# Mutating a nanobody against an Aha1-like domain

The surface covered by this nanobody combined a largely hydrophobic patch of helix, strand and loop residues with a few charged side chains. It belonged to a Roseobacteraceae protein containing an activator of Hsp90 ATPase homologue 1/2-like C-terminal domain.

Target sequence: MTDTIIQKSIYLRATKAEVWDYLTKPDKLAIWFHKPKVALADGQDYAMFGTESGDKLMWGKVNEARPHDYLEYTFTIAPMGDATSTVKWTLEDVAGGTRLSLEHSGLPQGADAFGLTLALDKGWDEHLGRMRSDVHAE

Starting nanobody: EVQLLESGGGEVQPGGSLRLSCAASGFTVSDYAMHWYRQAPGKQREWVSTIWGRGETLYAESVKGRFTISRDNAKNTLYLQMSSLRAEDTAVYYCARSENLLFANLVWGQGTLVTVKP

The predicted pose of the binder on its target:
């Protein structure tokens, strides 16, 4: 049985520094995703909260943050219970902008977890679309 | 208008059972992720269970085997069947809806109180 990995890439008319802010700064994350209390930083535990209710929605640890280049953190949401997964973001210069790539791996396996996989697959598409829309509205 | 209205809470003895209901209006429950959460006094609201997709279910470890989430699409209603209740299950129980499991556009009900008497 092949392990489940979600992979996405989008192109943004923005520098890697600007895209990095969307991935790490609370006010930028709040626009397209959820809001942490402090900017995501190398080696730190993190949690992200709903902008409306303030409920803790996801949490983990930043395994590696190389500014403007690479961000990796562990990822847990309540439906995963105690299980944890890994989210990796890669930023690459291209002519005219940045290619932002996501890899989400370590997801729960098996037929019982497939509904979670479909929901995360759809969810990442929606949230990345929100980021792209905000970046390009300027 | 999207609304979620919980009912069925009350007092129960340890080991007892209750069924909570969440009547939904303004949307179709089977099109969304539907959740139960609970909040004990002085505690953070915690996730209990989710039903999603074609009826896939997930449970917090603390309730697995004792609680069953379900939905009745004809009545547009979400349920939580609780059994083998314990004192630590005492909480206000909330129904919630999201567009995905990344909690896009969460909508909350007002809650129903469950009290498990010692």
């Amino acid at each position: 049985m092949t392990d489940t990995i979600i992979q996405k890439s989008i192109y943004l008319r923005a520098t890697k520094a600007e895209v990095w802010d969307y991935l790490t700064k609370p006010d930028k994350l709040a626009i397209w995703f959820h809001k942490p209390k402090v900017a995501l930083a190398d080696g730190q535990d993190y949690a992200m909260f709903g902008t409306e209710s303030g409920d803790k929605l996801m949490w983990g640890k930043v395994n590696e943050a190389r500014p403007h280049d690479y961000l990796e953190y562990t990822f847990t949401i309540a439906p995963m219970g105690d299980a944890t997964s890994t989210v990796k973001w890669t930023l690459e210069d291209v002519a005219g902008g940045t290619r932002l790539s996501l890899e989400h791996s370590g997801l729960p396996q098996g037929a019982d977890a497939f509904g979670l996989t479909l929901a995360l697959d759809k969810g990442w598409d929606e949230h990345l679309g929100r980021m792209r829309s905000d970046v390009h509205a300027e | 208008e999207v609304q979620l209205l919980e009912s069925g809470g009350g007092e129960v003895q340890p080991g007892g059972s209750l069924r909570l209901s969440c009547a939904a209006s303004g949307f179709t429950v089977s099109d969304y992720a539907m959740h139960w959460y609970r909040q004990a006094p002085g505690k953070q609201r915690e996730w209990v269970s989710t039903i999603w997709g074609r009826g896939e279910t997930l449970y917090a470890e603390s309730v697995k085997g004792r609680f069953t989430i379900s939905r009745d699409n004809a009545k547009n209603t979400l349920y939580l069947q609780m059994s083998s209740l314990r004192a630590e299950d005492t909480a206000v129980y909330y129904c919630a809806r999201s567009e995905n499991l990344l909690f896009a556009n969460l909508v909350w009900g007002q809650g129903t109180l469950v009290t498990v008497k010692p």

Residues were numbered sequentially along each chain, without an antibody numbering scheme. At the start, L102 in the binder's CDR3 loop sat in a pocket formed by target F33, F75, L120, G123, W124 and H127, with its backbone hydrogen-bonded to target H34. Neighboring CDR3 residues, CDR2 and the framework covered the surrounding surface.

All structures and outcomes came from computational prediction, and none was measured in an experiment. Each trial mutated the best design so far, called the reference, and was compared with it.

Trial 1. L58I in CDR2 and L101N in CDR3 left predicted binding essentially unchanged. I58 only grazed target P79, against which leucine had packed. Position 101 traded hydrophobic contact with target L116 and A119 for packing against G123 and a hydrogen bond to E126. The binder shifted, losing one salt bridge and forming another, so gains may have offset losses. Neither mutation was kept.

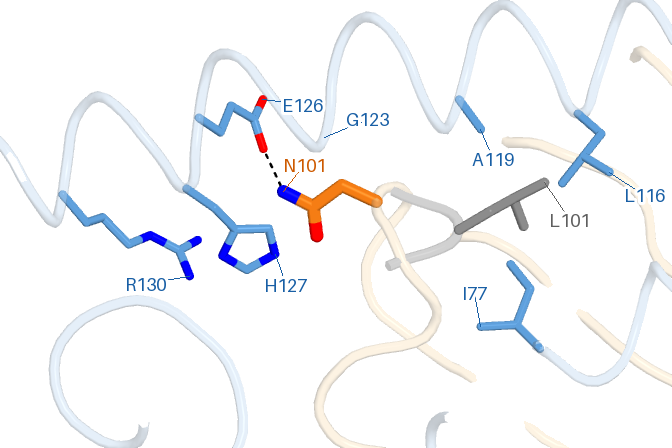
L101N, with the old side chain gray, the new one orange and target residues, including L116, A119, G123 and E126, blue. In every panel, a dashed line is a polar contact in that particular model; the text follows the consensus of the predictions, so the two can differ.

Trial 2. The CDR3 mutations A104N and L106M were expected to have little effect on affinity. Asparagine packed against target H127, which alanine had scarcely reached, while methionine lost leucine's contact with target L57. The two changes may have balanced, and the reference stood.

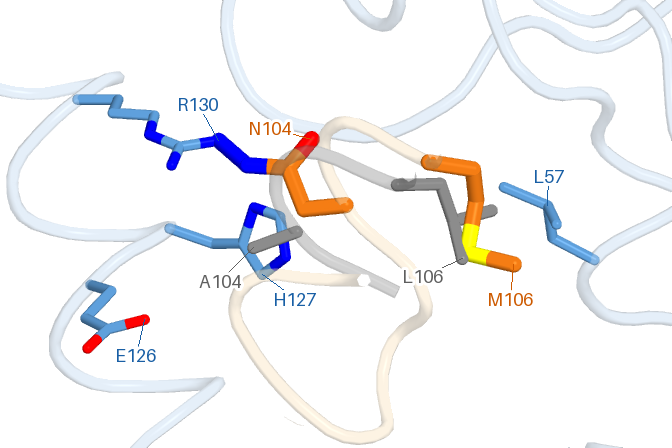
A104N and L106M with target L57, E126, H127 and R130.

Trial 3. With L106I alone, predicted binding was about the same. The β-branched isoleucine made no lasting contact with target L57, while binder A104 settled against target H127. The lost packing thus seemed dispensable in this background. The mutation was not retained.

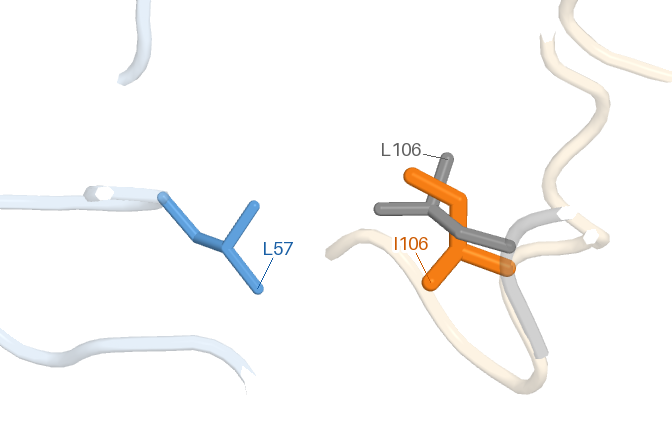
L106I with target L57.

Trial 4. Combining N100L and L106W in CDR3 was predicted to impair binding. Binder N100 had touched target G123 and hydrogen-bonded to E126, a bond that a leucine side chain cannot make, and tryptophan added bulk at the position facing target L57. The variant could not be placed reliably on the target, leaving the cause uncertain, and it was discarded.

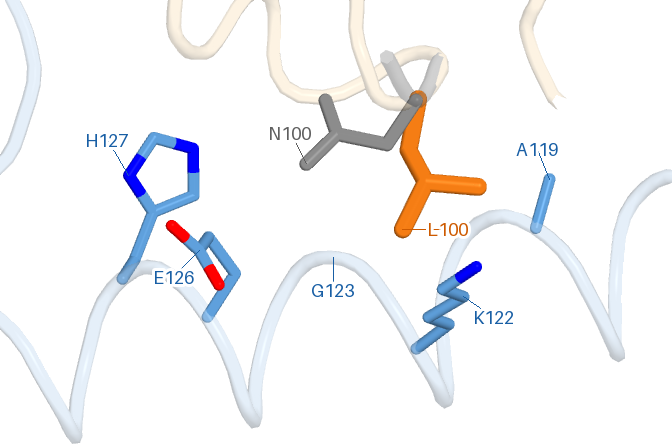
N100L with target A119, K122, G123, E126 and H127.

Trial 5. T50V in CDR2 and F103V in CDR3 made little difference to predicted binding. Position 50 lost only a marginal contact with target P79. Binder F103 had lain against target L57, I77 and P79, whereas the smaller valine merely brushed H34 and L57. New packing between binder L58 and target L116 may have compensated. The reference stayed as it was.

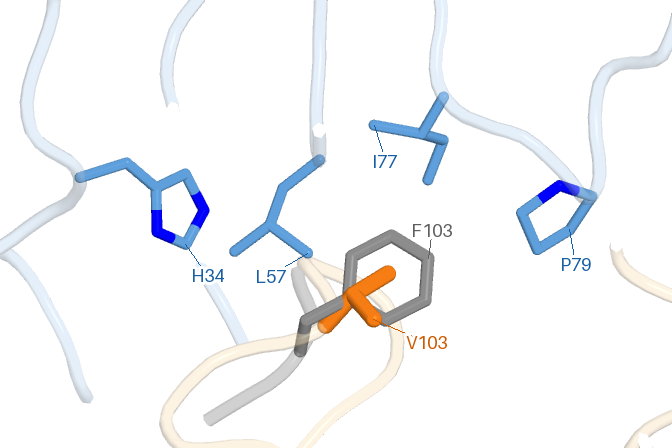
F103V with target H34, L57, I77 and P79.

Trial 6. N100L by itself left expected affinity roughly unchanged and was not kept. Leucine gave up the hydrogen bond to target E126 and only skimmed that residue and K122. Since this was tolerated, the decline in trial 4 probably came from L106W or from the combination.

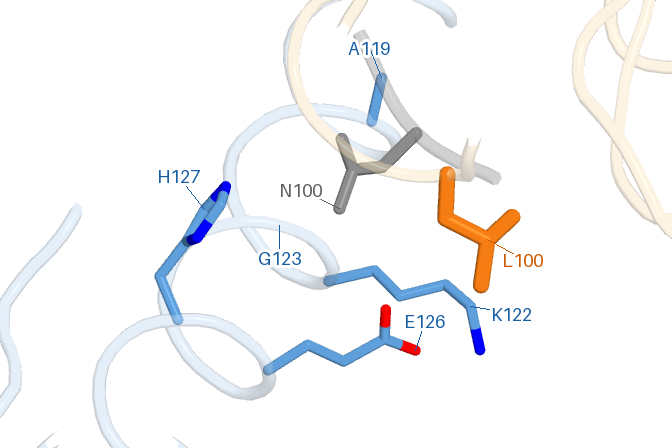
N100L with nearby target residues, including K122, G123 and E126.

Trial 7. With W52R in CDR2 and F103Y in CDR3, predicted binding was reduced. Binder W52 had packed against target G115 and A119 and hydrogen-bonded to the G115 backbone, while F103 had faced nonpolar side chains. A charge or a hydroxyl may have suited these surfaces poorly, but no dependable binding geometry emerged to confirm it. Both mutations were dropped.

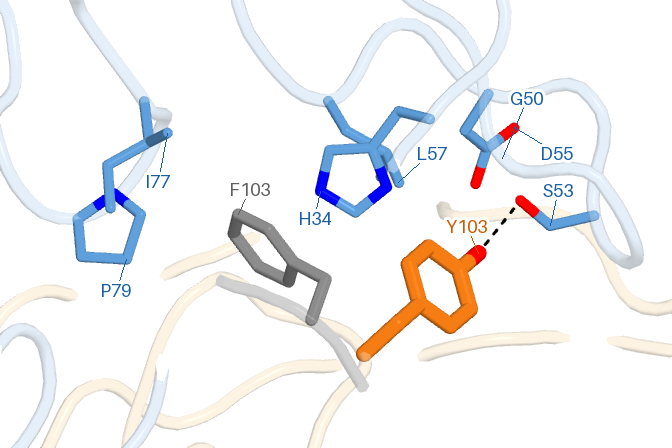
F103Y with target residues including H34, D55, L57, I77 and P79.

Trial 8. The adjacent CDR3 mutations L101R and L102S were expected to reduce affinity. They removed one leucine from target L116 and A119 and another from the aromatic pocket. Loss of hydrophobic burial was a plausible cause, although the variant's placement was too uncertain to assign new contacts. The reference was retained.

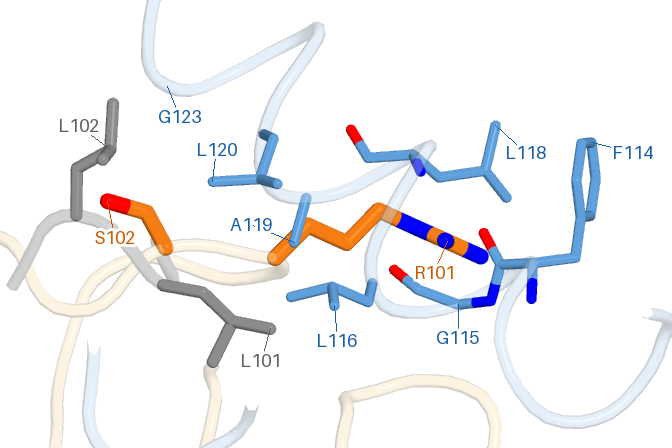
L101R and L102S laid onto the earlier design's pose, with target residues including L116, A119, L120 and G123.

Trial 9. At the same positions, L101F and L102Q left predicted binding about level. Glutamine kept none of leucine's pocket contacts, and the binder moved, with F101 resting on target A119 and K122. The contacts did not readily explain why vacating the pocket cost so little. This pair was also set aside.

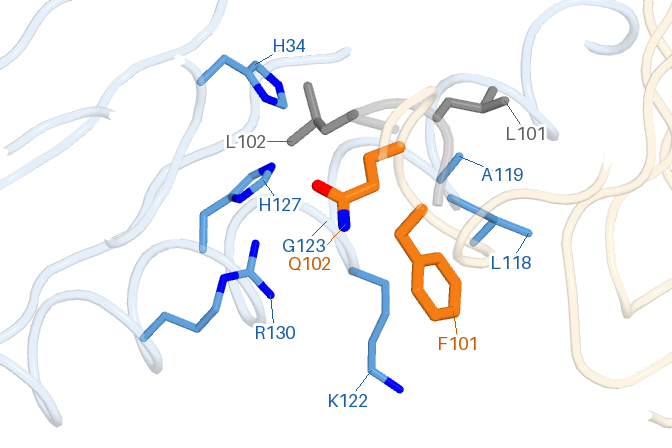
L101F and L102Q with target residues including H34, A119, K122 and H127.

Trial 10. W52T in CDR2 together with L102F in CDR3 was predicted to improve binding greatly. Threonine lost tryptophan's contacts with target G115 and A119. Phenylalanine met the same pocket residues as leucine and preserved the backbone hydrogen bond to target H34. Its larger ring may have filled the aromatic pocket more completely, although this trial could not separate the two mutations. Both entered the new reference.

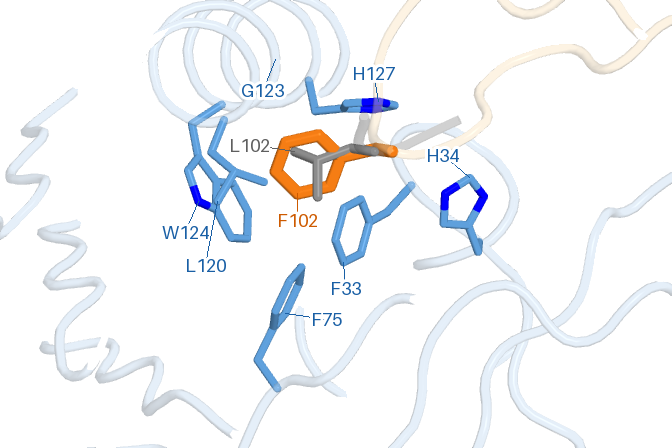
L102F with target F33, H34, F75, L120, G123, W124 and H127.

Trial 11. The reversion F102L, with T52 still present, reduced predicted binding. The same target residues were contacted, suggesting that phenylalanine's advantage lay in how closely it fitted them. This isolated a contribution from F102, which was kept. The loss was smaller than the preceding gain, so W52T may also have helped.

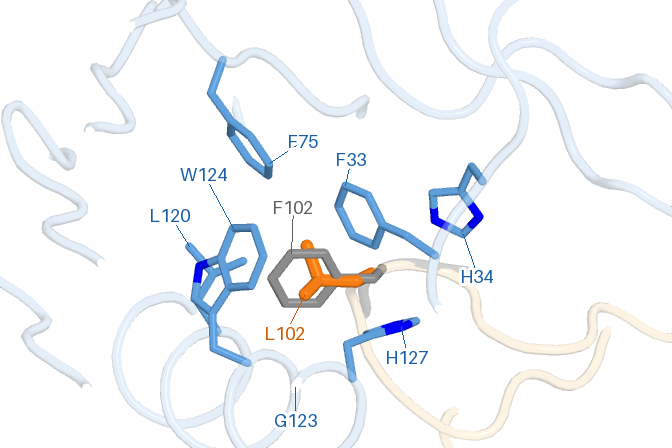
F102L with target residues including F33, F75, W124 and H127.

Trial 12. L58Y in CDR2 and E99R in CDR3 were expected to enhance affinity substantially. Tyrosine maintained the packing against target P79 and added a hydrogen bond to the backbone of target L116. Arginine replaced a salt bridge to target R130 with a close approach of like charges. Elsewhere, binder N105 gained a hydrogen bond to target R130, and binder L106 regained target L57. Tyrosine offered the more obvious chemical benefit, but neither mutation was tested alone. Both were carried forward.

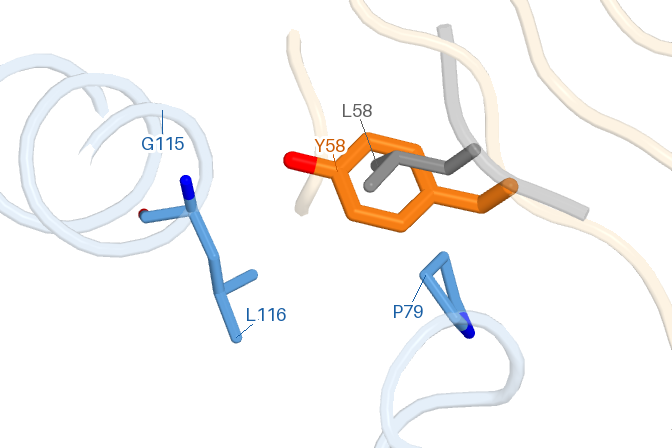
L58Y with target P79, G115 and L116.

Trial 13. After Y58M in CDR2 and F103W in CDR3, predicted binding was sharply reduced. Methionine touched target L116 but lost the backbone hydrogen bond and the P79 packing. Tryptophan lay against target R130 instead of L57 and P79, perhaps because it was too large for phenylalanine's site. Either change could have been responsible, and neither was kept.

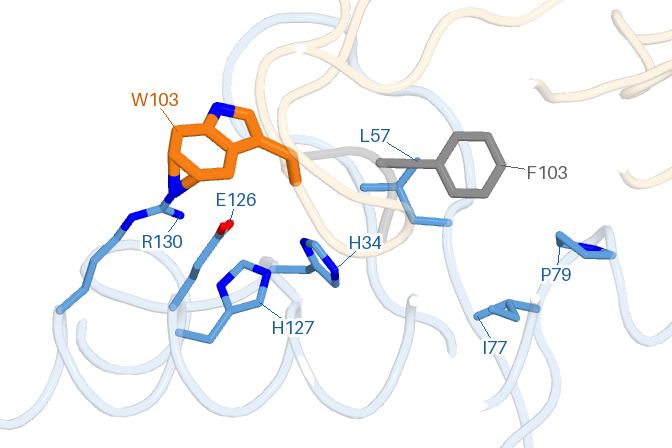
F103W with target residues including L57, P79 and R130.

Trial 14. R54H in CDR2 with N105I in CDR3 was predicted to impair binding severely. Histidine lost arginine's packing against target L118. Isoleucine, lacking a polar group, gave up the hydrogen bond to target R130 and lay loosely near S53 and D55. Binder N100 also lost hydrogen bonds to target E126 and H127, suggesting a wider disturbance of CDR3. The pair was rejected.

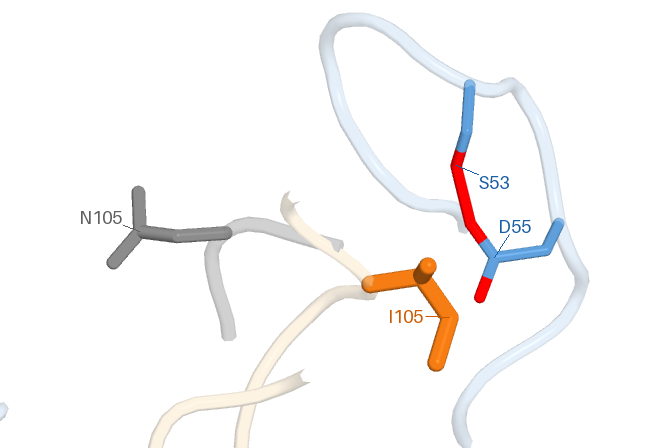
N105I with target S53 and D55, the old binder laid onto the new pose.

Trial 15. The single CDR3 mutation N105D improved predicted binding. The hydrogen bond to target R130 became a salt bridge, and binder F102 gained contact with target M58. Aspartate probably suited the site because it supplied a complementary charge with almost no change in size. This variant became the reference.

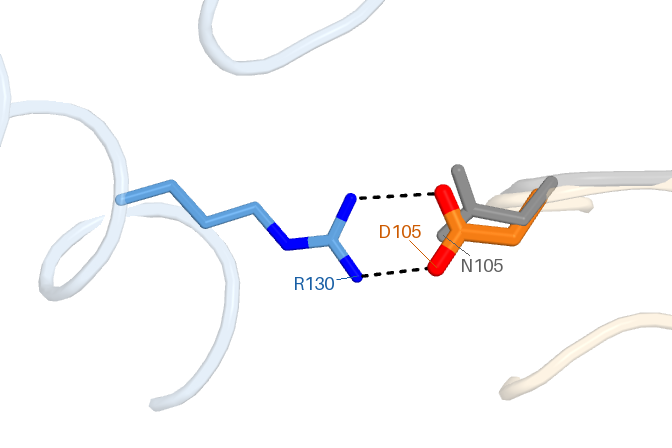
N105D with target R130.

Trial 16. L106H in CDR3 was expected to reduce affinity greatly and was discarded. Leucine had packed against target L57, whereas histidine only grazed target E52 and L57, and binder F102 lost target M58. Earlier variants had shed the L57 contact without penalty, so either the polar ring was a poor fit or this reference depended more on that packing.

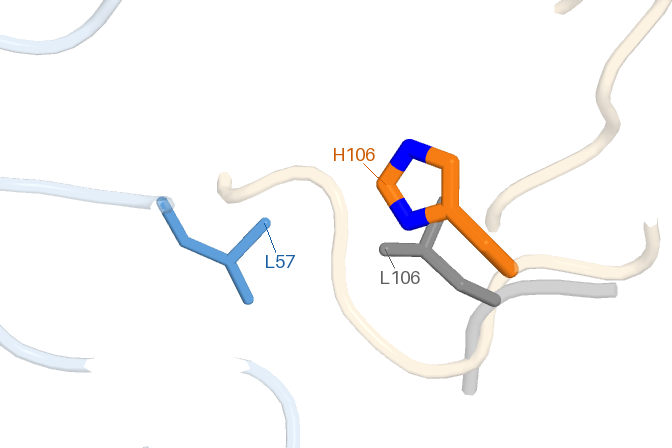
L106H with target L57.

The best design was that of trial 15, which carried W52T, L58Y, E99R, L102F and N105D. Its predicted binding was greatly improved over the start, and its interface was modeled with confidence.

Final nanobody: EVQLLESGGGEVQPGGSLRLSCAASGFTVSDYAMHWYRQAPGKQREWVSTITGRGETYYAESVKGRFTISRDNAKNTLYLQMSSLRAEDTAVYYCARSRNLFFADLVWGQGTLVTVKP

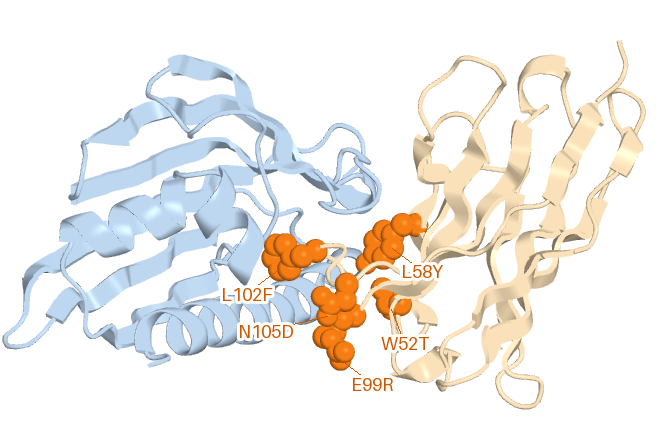
The whole final complex, with the target pale blue, the binder pale orange and side chains that differ from the start as orange spheres.

Against this target, the predictions favored phenylalanine at binder position 102 for the aromatic pocket and aspartate at 105 opposite target R130, each supported by a single mutation. They also favored tyrosine at 58, spanning target P79 and the L116 backbone, although Y58, T52 and R99 each arrived in a paired change. Around these positions, hydrophobic binder residues L101, F103 and L106 covered target L57, I77, P79 and A119, and polar N100 bonded to target E126 and H127. In the framework, R45 paired with target D55, while W47 and W108 added aromatic packing.

The clearest substitution to avoid was histidine at 106. Predicted binding also fell with pairs that put tryptophan at 106, a side chain larger than phenylalanine at 103, isoleucine at 105, or arginine and serine at 101 and 102, though the individual effects of those mutations remained unresolved.